# Substitutions in a minibinder against a subtilisin inhibitor domain

The target is a subtilisin inhibitor domain-containing protein from Pseudonocardiaceae.

Target sequence: MSMIAAGSLAACTLTALCAGGLALPAESSLSLSLRGTDGVTRSVHLTCEPDAGTHPRAQQACAALDAADGDFDRLPALQRQCTMIYSPVRAEARGHWQGEPVRFTTEYSNPCFAGARSGGVFGF

Starting binder sequence: MRELTKEEADEVIYNSADANFFYQSADGRYEIDILELDGKKYLILLESDKPIDKDLGMYHKSNLKSLRVFEIPQ

In silico complex, binder last:
Amino acid sequence: MSMIAAGSLAACTLTALCAGGLALPAESSLSLSLRGTDGVTRSVHLTCEPDAGTHPRAQQACAALDAADGDFDRLPALQRQCTMIYSPVRAEARGHWQGEPVRFTTEYSNPCFAGARSGGVFGF
Amino acid sequence: MRELTKEEADEVIYNSADANFFYQSADGRYEIDILELDGKKYLILLESDKPIDKDLGMYHKSNLKSLRVFEIPQ
């Protein structure tokens, strides 16, 4: 029922949003995951504007995405040190960034690099 | 200092953390780190049967002889 919005704008989306207390629209909504070679998968949900979800550092992650204009290949790296143990993880992001579909996957040398090199987006 | 379980240690080692101290022996077989994660500090003691793989720039997990992590009291 996109009637939340739609032709009942006499009930208007603004009114419905106020009554429901919903933070629609979160400008962005993403499912993020890290899968290691041992089969362990970690997953979080991230929203931006408002910054929320199960991501432990949602504000940091959203700021990194803003700096990159939603381009996961341009996420600014954090200045952090990592223990240099090779433990590769596959990172995936699915969902929408400011209305645009996102389908991203990459590999990092270990979970610490996943967080550091993604500006915190994959730091969970 | 309390020694972390393996599951807890992995959370500390592999989450992006601020390093307060880093030492690696000249032969590359021993490493001591102090990391800060979420306002808590941790000591990491790493011993490896072989130094860091030169082409990879990292330790292979199969070479780790010991990896111990401790929570440092505040």

All structures and binding changes here are computed predictions, not measurements.

## Step 1: Leu56Met and Tyr59Phe

Binder loop residue Leu56 rests against target Tyr86, while Tyr59 touches target Ile85 and forms backbone hydrogen bonds with Met84 and Tyr86. The pair is predicted to be neutral and is not kept. Met56 preserves its contact, and Phe59 retains the backbone bonds but leaves Ile85. Binder His60 and Lys61 gain contacts with target Tyr86, perhaps compensating.

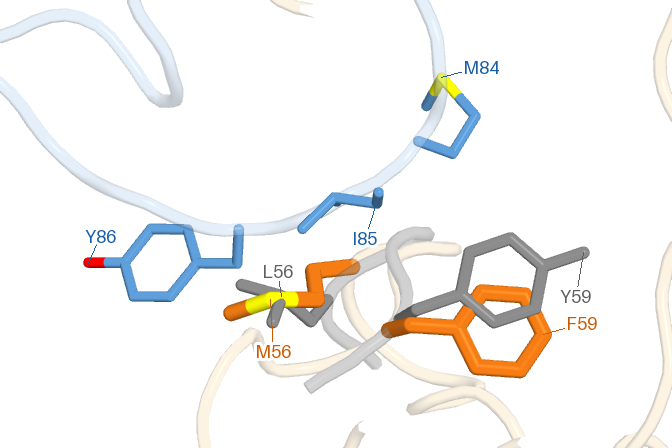
Leu56Met and Tyr59Phe beside target Met84, Ile85 and Tyr86, with old side chains gray, new ones orange and target residues blue. These views use one predicted model apiece and draw its polar contacts as dashes; the text counts only contacts that most of the models share.

## Step 2: Ala17Thr and Leu67Arg

Ala17, in a binder loop, only grazes target Arg80 and Gln81; Leu67, in the fourth strand, lies against target Ile85. Predicted binding is much weaker, and the complex cannot be modelled reliably. A charge beside hydrophobic Ile85 is a plausible cause, though the threonine may share the blame.

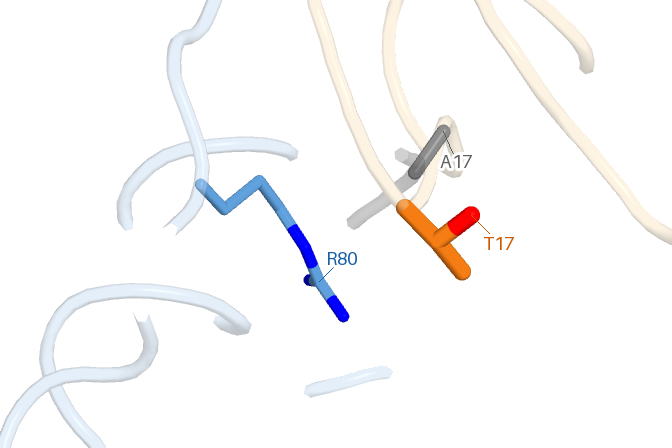
Ala17Thr near target Arg80.

## Step 3: Phe22Tyr and Tyr59Arg

Phe22, in the binder's first strand, brushes target Gln81, and Tyr59 lies along target residues 84 to 86. The calculation strongly disfavors this pair and finds no dependable binding arrangement. Flexible, charged arginine may be a poor replacement for the ring at 59, but the two effects cannot be separated.

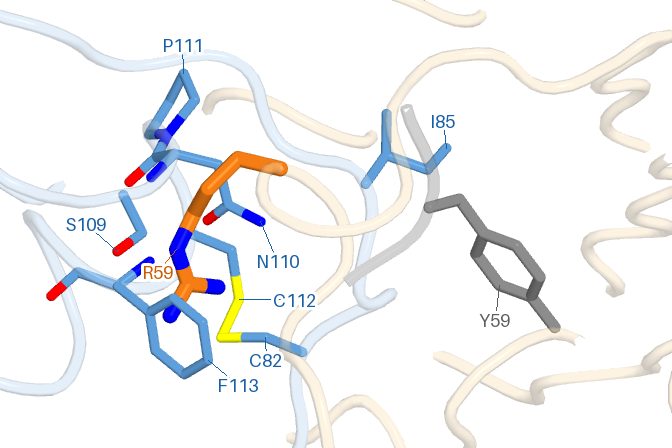
Tyr59Arg, overlaid on the earlier design's pose, with target Cys82, Ile85 and Ser109 through Phe113.

## Step 4: Ala17Tyr

Binder Ala17 offers only marginal contact with target Arg80 and Gln81. With tyrosine, predicted binding is stronger, and this becomes the working design. Tyr17 lies against target Gln81 and Cys82, forms a backbone hydrogen bond with Gln81, and hydrogen-bonds to both the backbone and side chain of Thr83. Binder Ser16 also settles against target Arg80. Tyrosine probably suits this loop because it combines a broad packing surface with a polar tip.

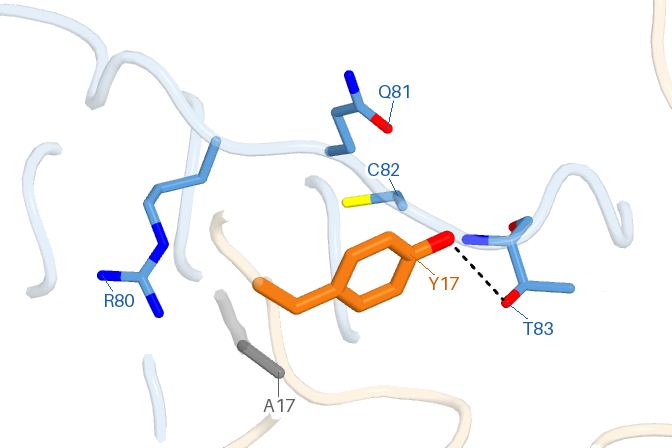
Ala17Tyr with target Arg80, Gln81, Cys82 and Thr83.

## Step 5: Tyr14Asn and Leu67Tyr

In the working design, Tyr14 of the binder's first helix contacts target Ser87, Asn110 and Pro111 and shares a backbone hydrogen bond with Cys112. Binder Leu67 touches target Ile85. The variant is a far poorer predicted binder, with no trustworthy placement. Asparagine may be too short for position 14, or tyrosine too bulky for position 67.

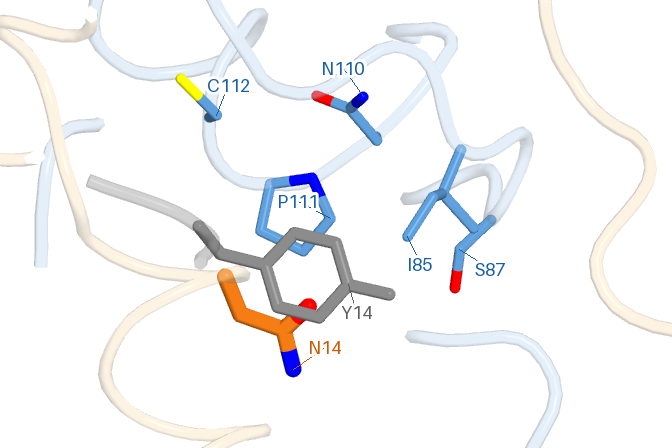
Tyr14Asn with target Ile85, Ser87, Asn110, Pro111 and Cys112.

## Step 6: Tyr17Thr and Lys61Thr

Binder Tyr17 engages target Gln81 through Thr83, and loop residue Lys61 leans on target Ile85. The change is predicted to be highly deleterious. Both threonines make only glancing contact. Binder Leu35 gains target Thr83, but Ser16's packing and Asp18's salt bridge with target Arg80 disappear, as does binder Leu64's contact with Ile85. Shortening both side chains apparently loosens their neighbors too.

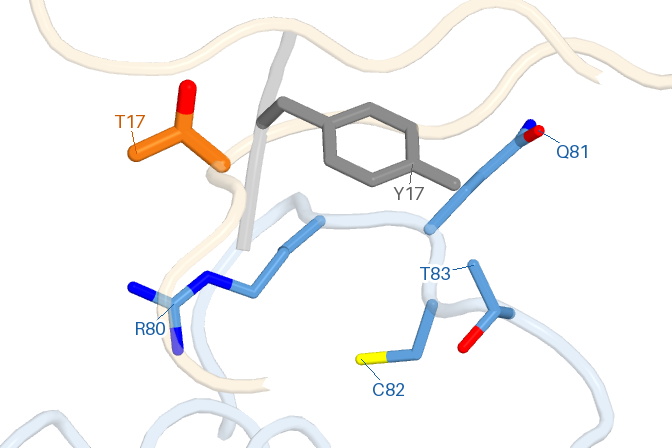
Tyr17Thr with target Arg80 through Thr83.

## Step 7: Tyr14Lys and Asn15Ser

Binder Tyr14 sits against target Ser87, Asn110 and Pro111, while Asn15 skims target Gln81 and Cys112. The calculation favors the pair, and both substitutions join the working design. Lys14 keeps the backbone bond to Cys112, but gives up the ring's packing and brings a positive charge near target Arg42. Ser15 remains peripheral. These contacts do not explain the gain.

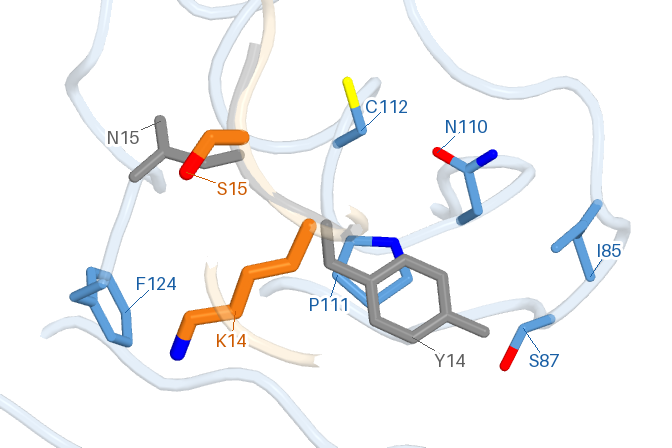
Tyr14Lys and Asn15Ser with target Ile85, Ser87, Asn110, Pro111, Cys112 and Phe124.

## Step 8: Tyr59Val

Binder Tyr59 now contacts the target only through backbone bonds to Met84 and Tyr86. Valine makes predicted binding much weaker. It keeps those bonds and touches target Ile85, while binder Glu31 and His60 gain contacts nearby. However, binder Ser16 loses its hydrogen bonds to target Arg80, and binder Ala19 leaves target Gln81. The ring may help position the binder as a whole.

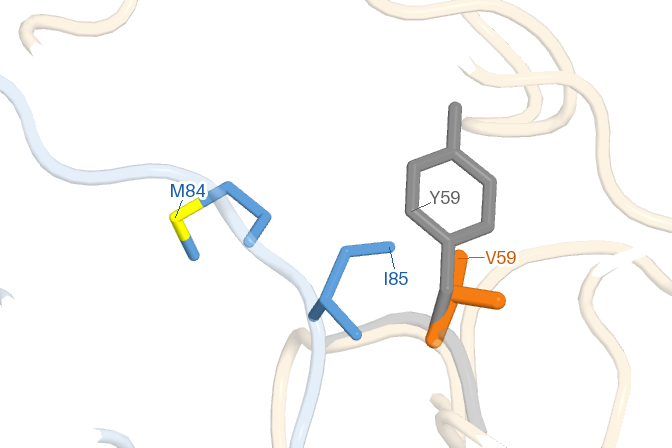
Tyr59Val beside target Met84 and Ile85.

## Step 9: Lys14Ser and Tyr17Asn

The backbone of binder Lys14 bonds to target Cys112, and Tyr17 grips target Gln81 through Thr83. This pair is heavily disfavored by the calculation, which yields no credible complex. Both replacements can hydrogen-bond, but they probably lack the reach and surface of the originals.

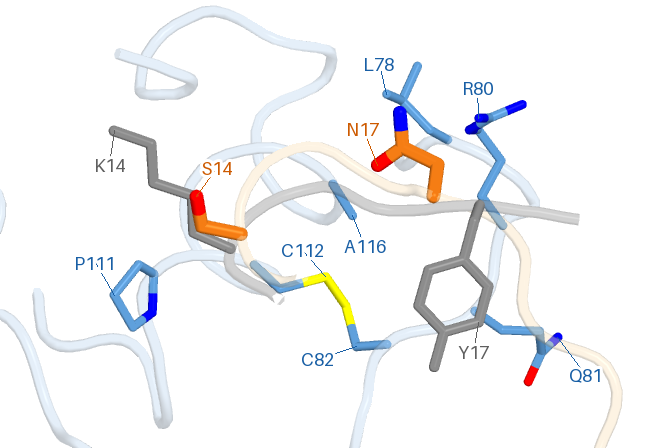
Lys14Ser and Tyr17Asn, overlaid on the earlier design's pose, with target Leu78, Arg80, Gln81, Cys82, Pro111, Cys112 and Ala116.

## Step 10: Tyr17Asp

Binder Tyr17, which covers target Gln81 and Cys82 and bonds to Thr83, changes alone here. The result is a much poorer predicted binder whose placement is uncertain. Aspartate might seem a match for nearby target Arg80, but it likely sacrifices the ring's packing and adds a charge that is costly to shield from water.

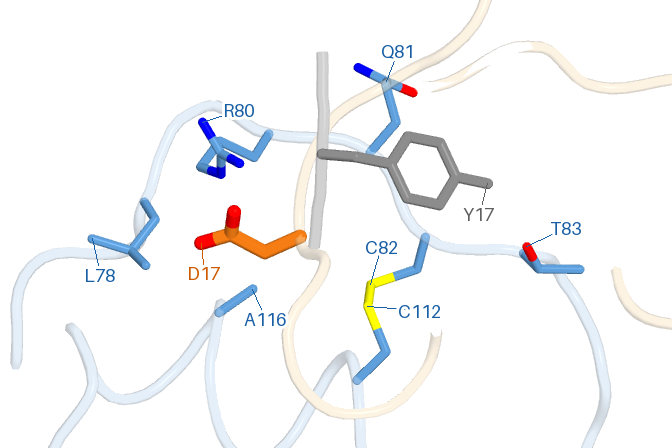
Tyr17Asp, overlaid on the earlier design's pose, with target Leu78, Arg80 through Thr83, Cys112 and Ala116.

## Step 11: Asp18Arg and Tyr59Phe

Asp18, in the binder's first strand, forms a salt bridge with target Arg80; Tyr59 pairs with the backbone of target Met84 and Tyr86. Predicted binding becomes far weaker. Arg18 touches Arg80, setting like charges together, and binder Ser16 loses a hydrogen bond there. Phe59 keeps its backbone bonds and was part of a neutral pair in step 1, so the charge reversal is the likelier cause.

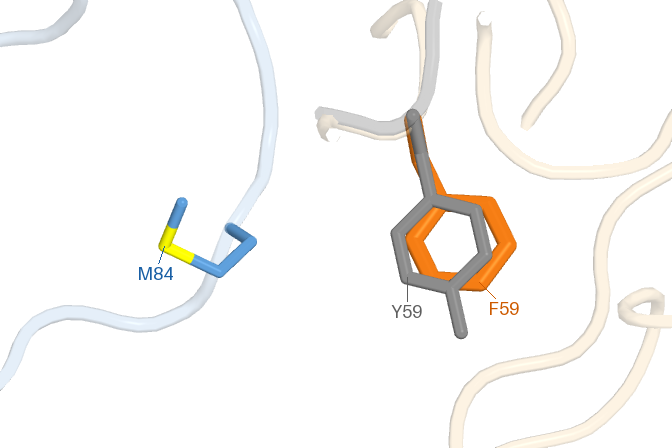
Tyr59Phe beside target Met84.

## Step 12: Leu37Tyr

Leu37, in the binder's second strand, has only faint contact with target Arg80. The substitution is predicted to be deleterious. Tyr37 finds no consistent partner on the target, and the contacts offer little explanation for the decline.

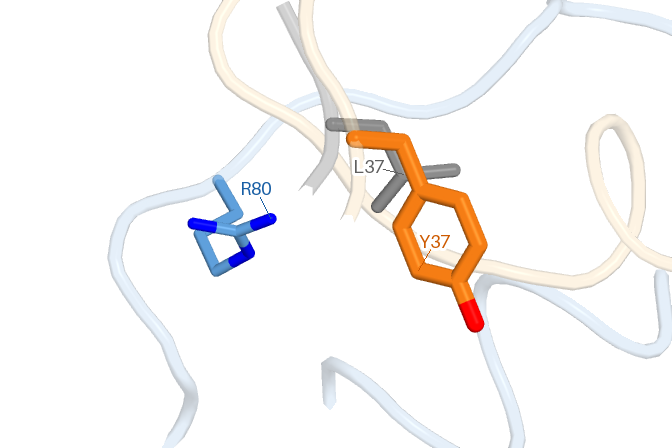
Leu37Tyr near target Arg80.

## Step 13: Leu37Tyr and Leu56Ile

Binder Leu37 again starts at the fringe of target Arg80, and Leu56 rests on target Tyr86. Together the substitutions give much weaker predicted binding. Tyr37 grazes target Arg57, and Ile56 still meets Tyr86. Elsewhere, binder Ile13 leaves target Thr83, and Tyr17 loses hydrogen bonds to Gln81 and Thr83. The drop exceeds that for Leu37Tyr alone, suggesting that isoleucine's branching close to the backbone adds strain.

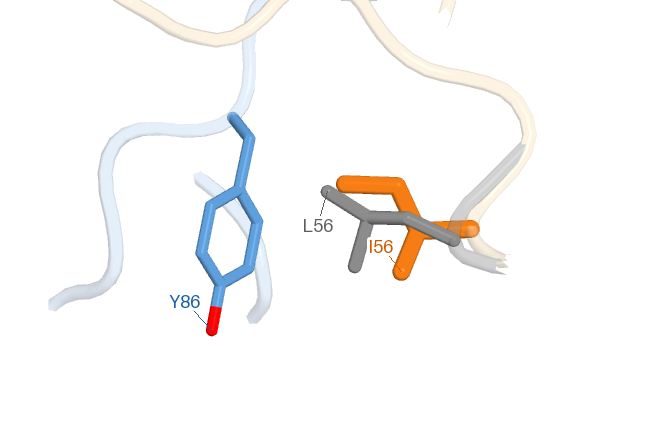
Leu56Ile beside target Tyr86.

## Step 14: Lys14Arg and Glu36Asp

Binder Lys14 lies near target Arg42 and bonds to the Cys112 backbone, while Glu36, in the second strand, just reaches target Arg80. The pair is predicted to be beneficial and enters the working design. Arg14 retains the Cys112 bond, nestles against target Arg42 and Pro111, and hydrogen-bonds to the backbone of Phe124. Asp36 has no lasting target contact. Arginine's flat, hydrogen-bonding head may outweigh the charge repulsion, although neither substitution is tested alone.

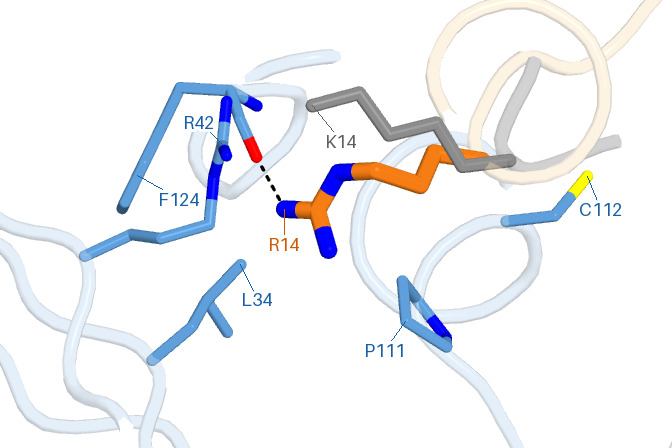
Lys14Arg with target Leu34, Arg42, Pro111, Cys112 and Phe124.

## Step 15: Arg14Lys and Tyr17Val

Binder Arg14 spans target Arg42, Pro111, Cys112 and Phe124, and Tyr17 holds target Gln81 through Thr83. The calculation sharply disfavors the variant and cannot place it with confidence. Lysine was accommodated at 14 earlier, so suspicion falls mainly on valine, which has neither a ring nor a hydroxyl.

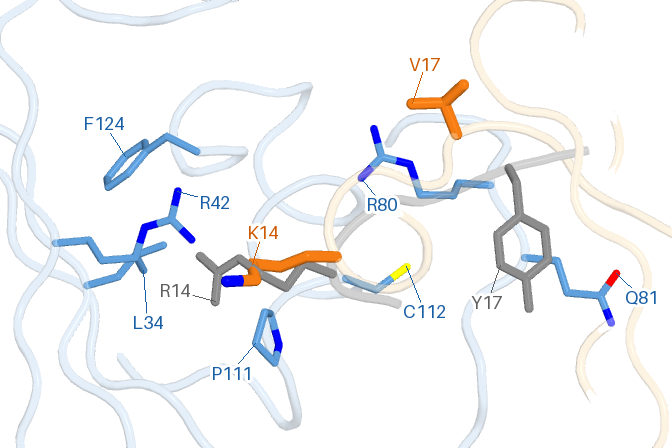
Arg14Lys and Tyr17Val with target Leu34, Arg42, Arg80, Gln81, Pro111, Cys112 and Phe124.

## Step 16: Tyr59Trp

Binder Tyr59 makes its backbone bonds with target Met84 and Tyr86. Tryptophan gives a far poorer predicted binder. The bonds survive and the larger ring touches Met84, but binder Met58 loses target Asn110. Extra bulk may displace the loop, though the visible change is small for so large a penalty.

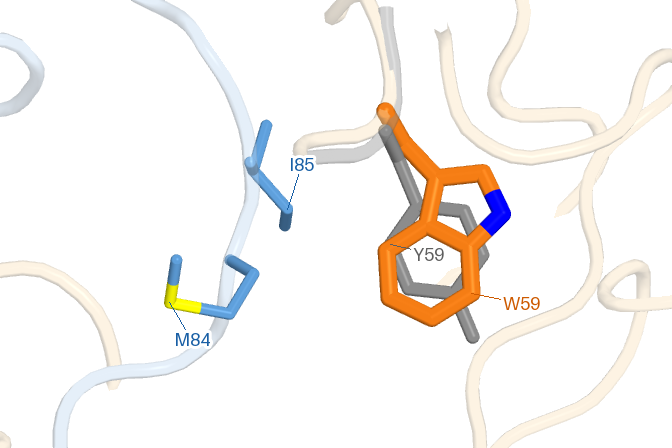
Tyr59Trp beside target Met84 and Ile85.

## Step 17: Leu37His and Tyr59Asp

Binder Leu37 borders target Arg80, and Tyr59 runs alongside target Met84 and Tyr86. The combination is predicted to be severely deleterious, leaving no reliable model of the complex. A short, charged residue at 59 may fail to support the loop, and histidine at 37 could also contribute.

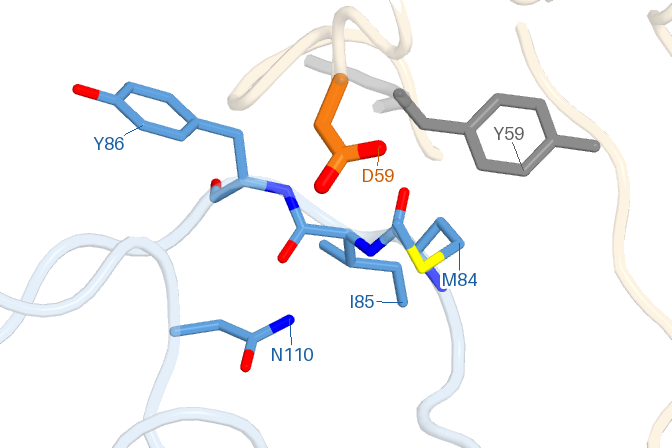
Tyr59Asp, overlaid on the earlier design's pose, with target Met84, Ile85, Tyr86 and Asn110.

## The final design

The best design comes from step 14 and differs from the start by Tyr14Arg, Asn15Ser, Ala17Tyr and Glu36Asp. Its predicted binding is much stronger, and its interface is modelled with confidence.

Final binder sequence: MRELTKEEADEVIRSSYDANFFYQSADGRYEIDILDLDGKKYLILLESDKPIDKDLGMYHKSNLKSLRVFEIPQ

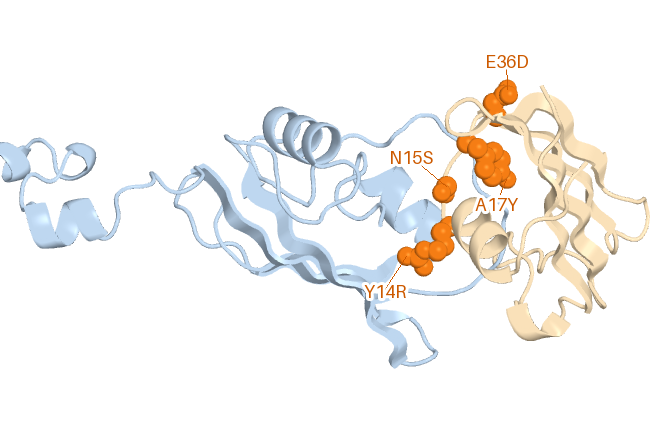
The final complex, with the target pale blue, the binder pale orange and side chains that differ from the start as orange spheres.

## What this target wants from a binder

The predictions favor a binder that holds the target loop from Arg80 to Tyr86 at both ends. At the Arg80 end, they favor tyrosine at binder position 17, the only gain traced to a single substitution, and an acidic Asp18 facing Arg80. Binder Ile13, Ser16 and Ala19 support these contacts.

At the other end, binder Leu46, Leu64, Leu67 and Lys61 surround target Ile85, and Leu56 meets Tyr86. Binder Met58, never varied, bridges this loop to target Ser109, Asn110 and Phe113. Position 59 supplies backbone bonds yet appears to need a tyrosine-sized ring; phenylalanine may serve, while valine and tryptophan are strongly disfavored.

At binder position 14, the predictions favor a long basic side chain, with arginine reaching target Pro111 and Phe124. Binder Glu11 forms a salt bridge with target Arg42, possibly easing the repulsion there.

The calculations argue against replacing Tyr17 with smaller residues or putting tyrosine at 37. With less certainty, because these come from paired substitutions, they also disfavor positive charge at 18, isoleucine at 56, and charge or added bulk at 67.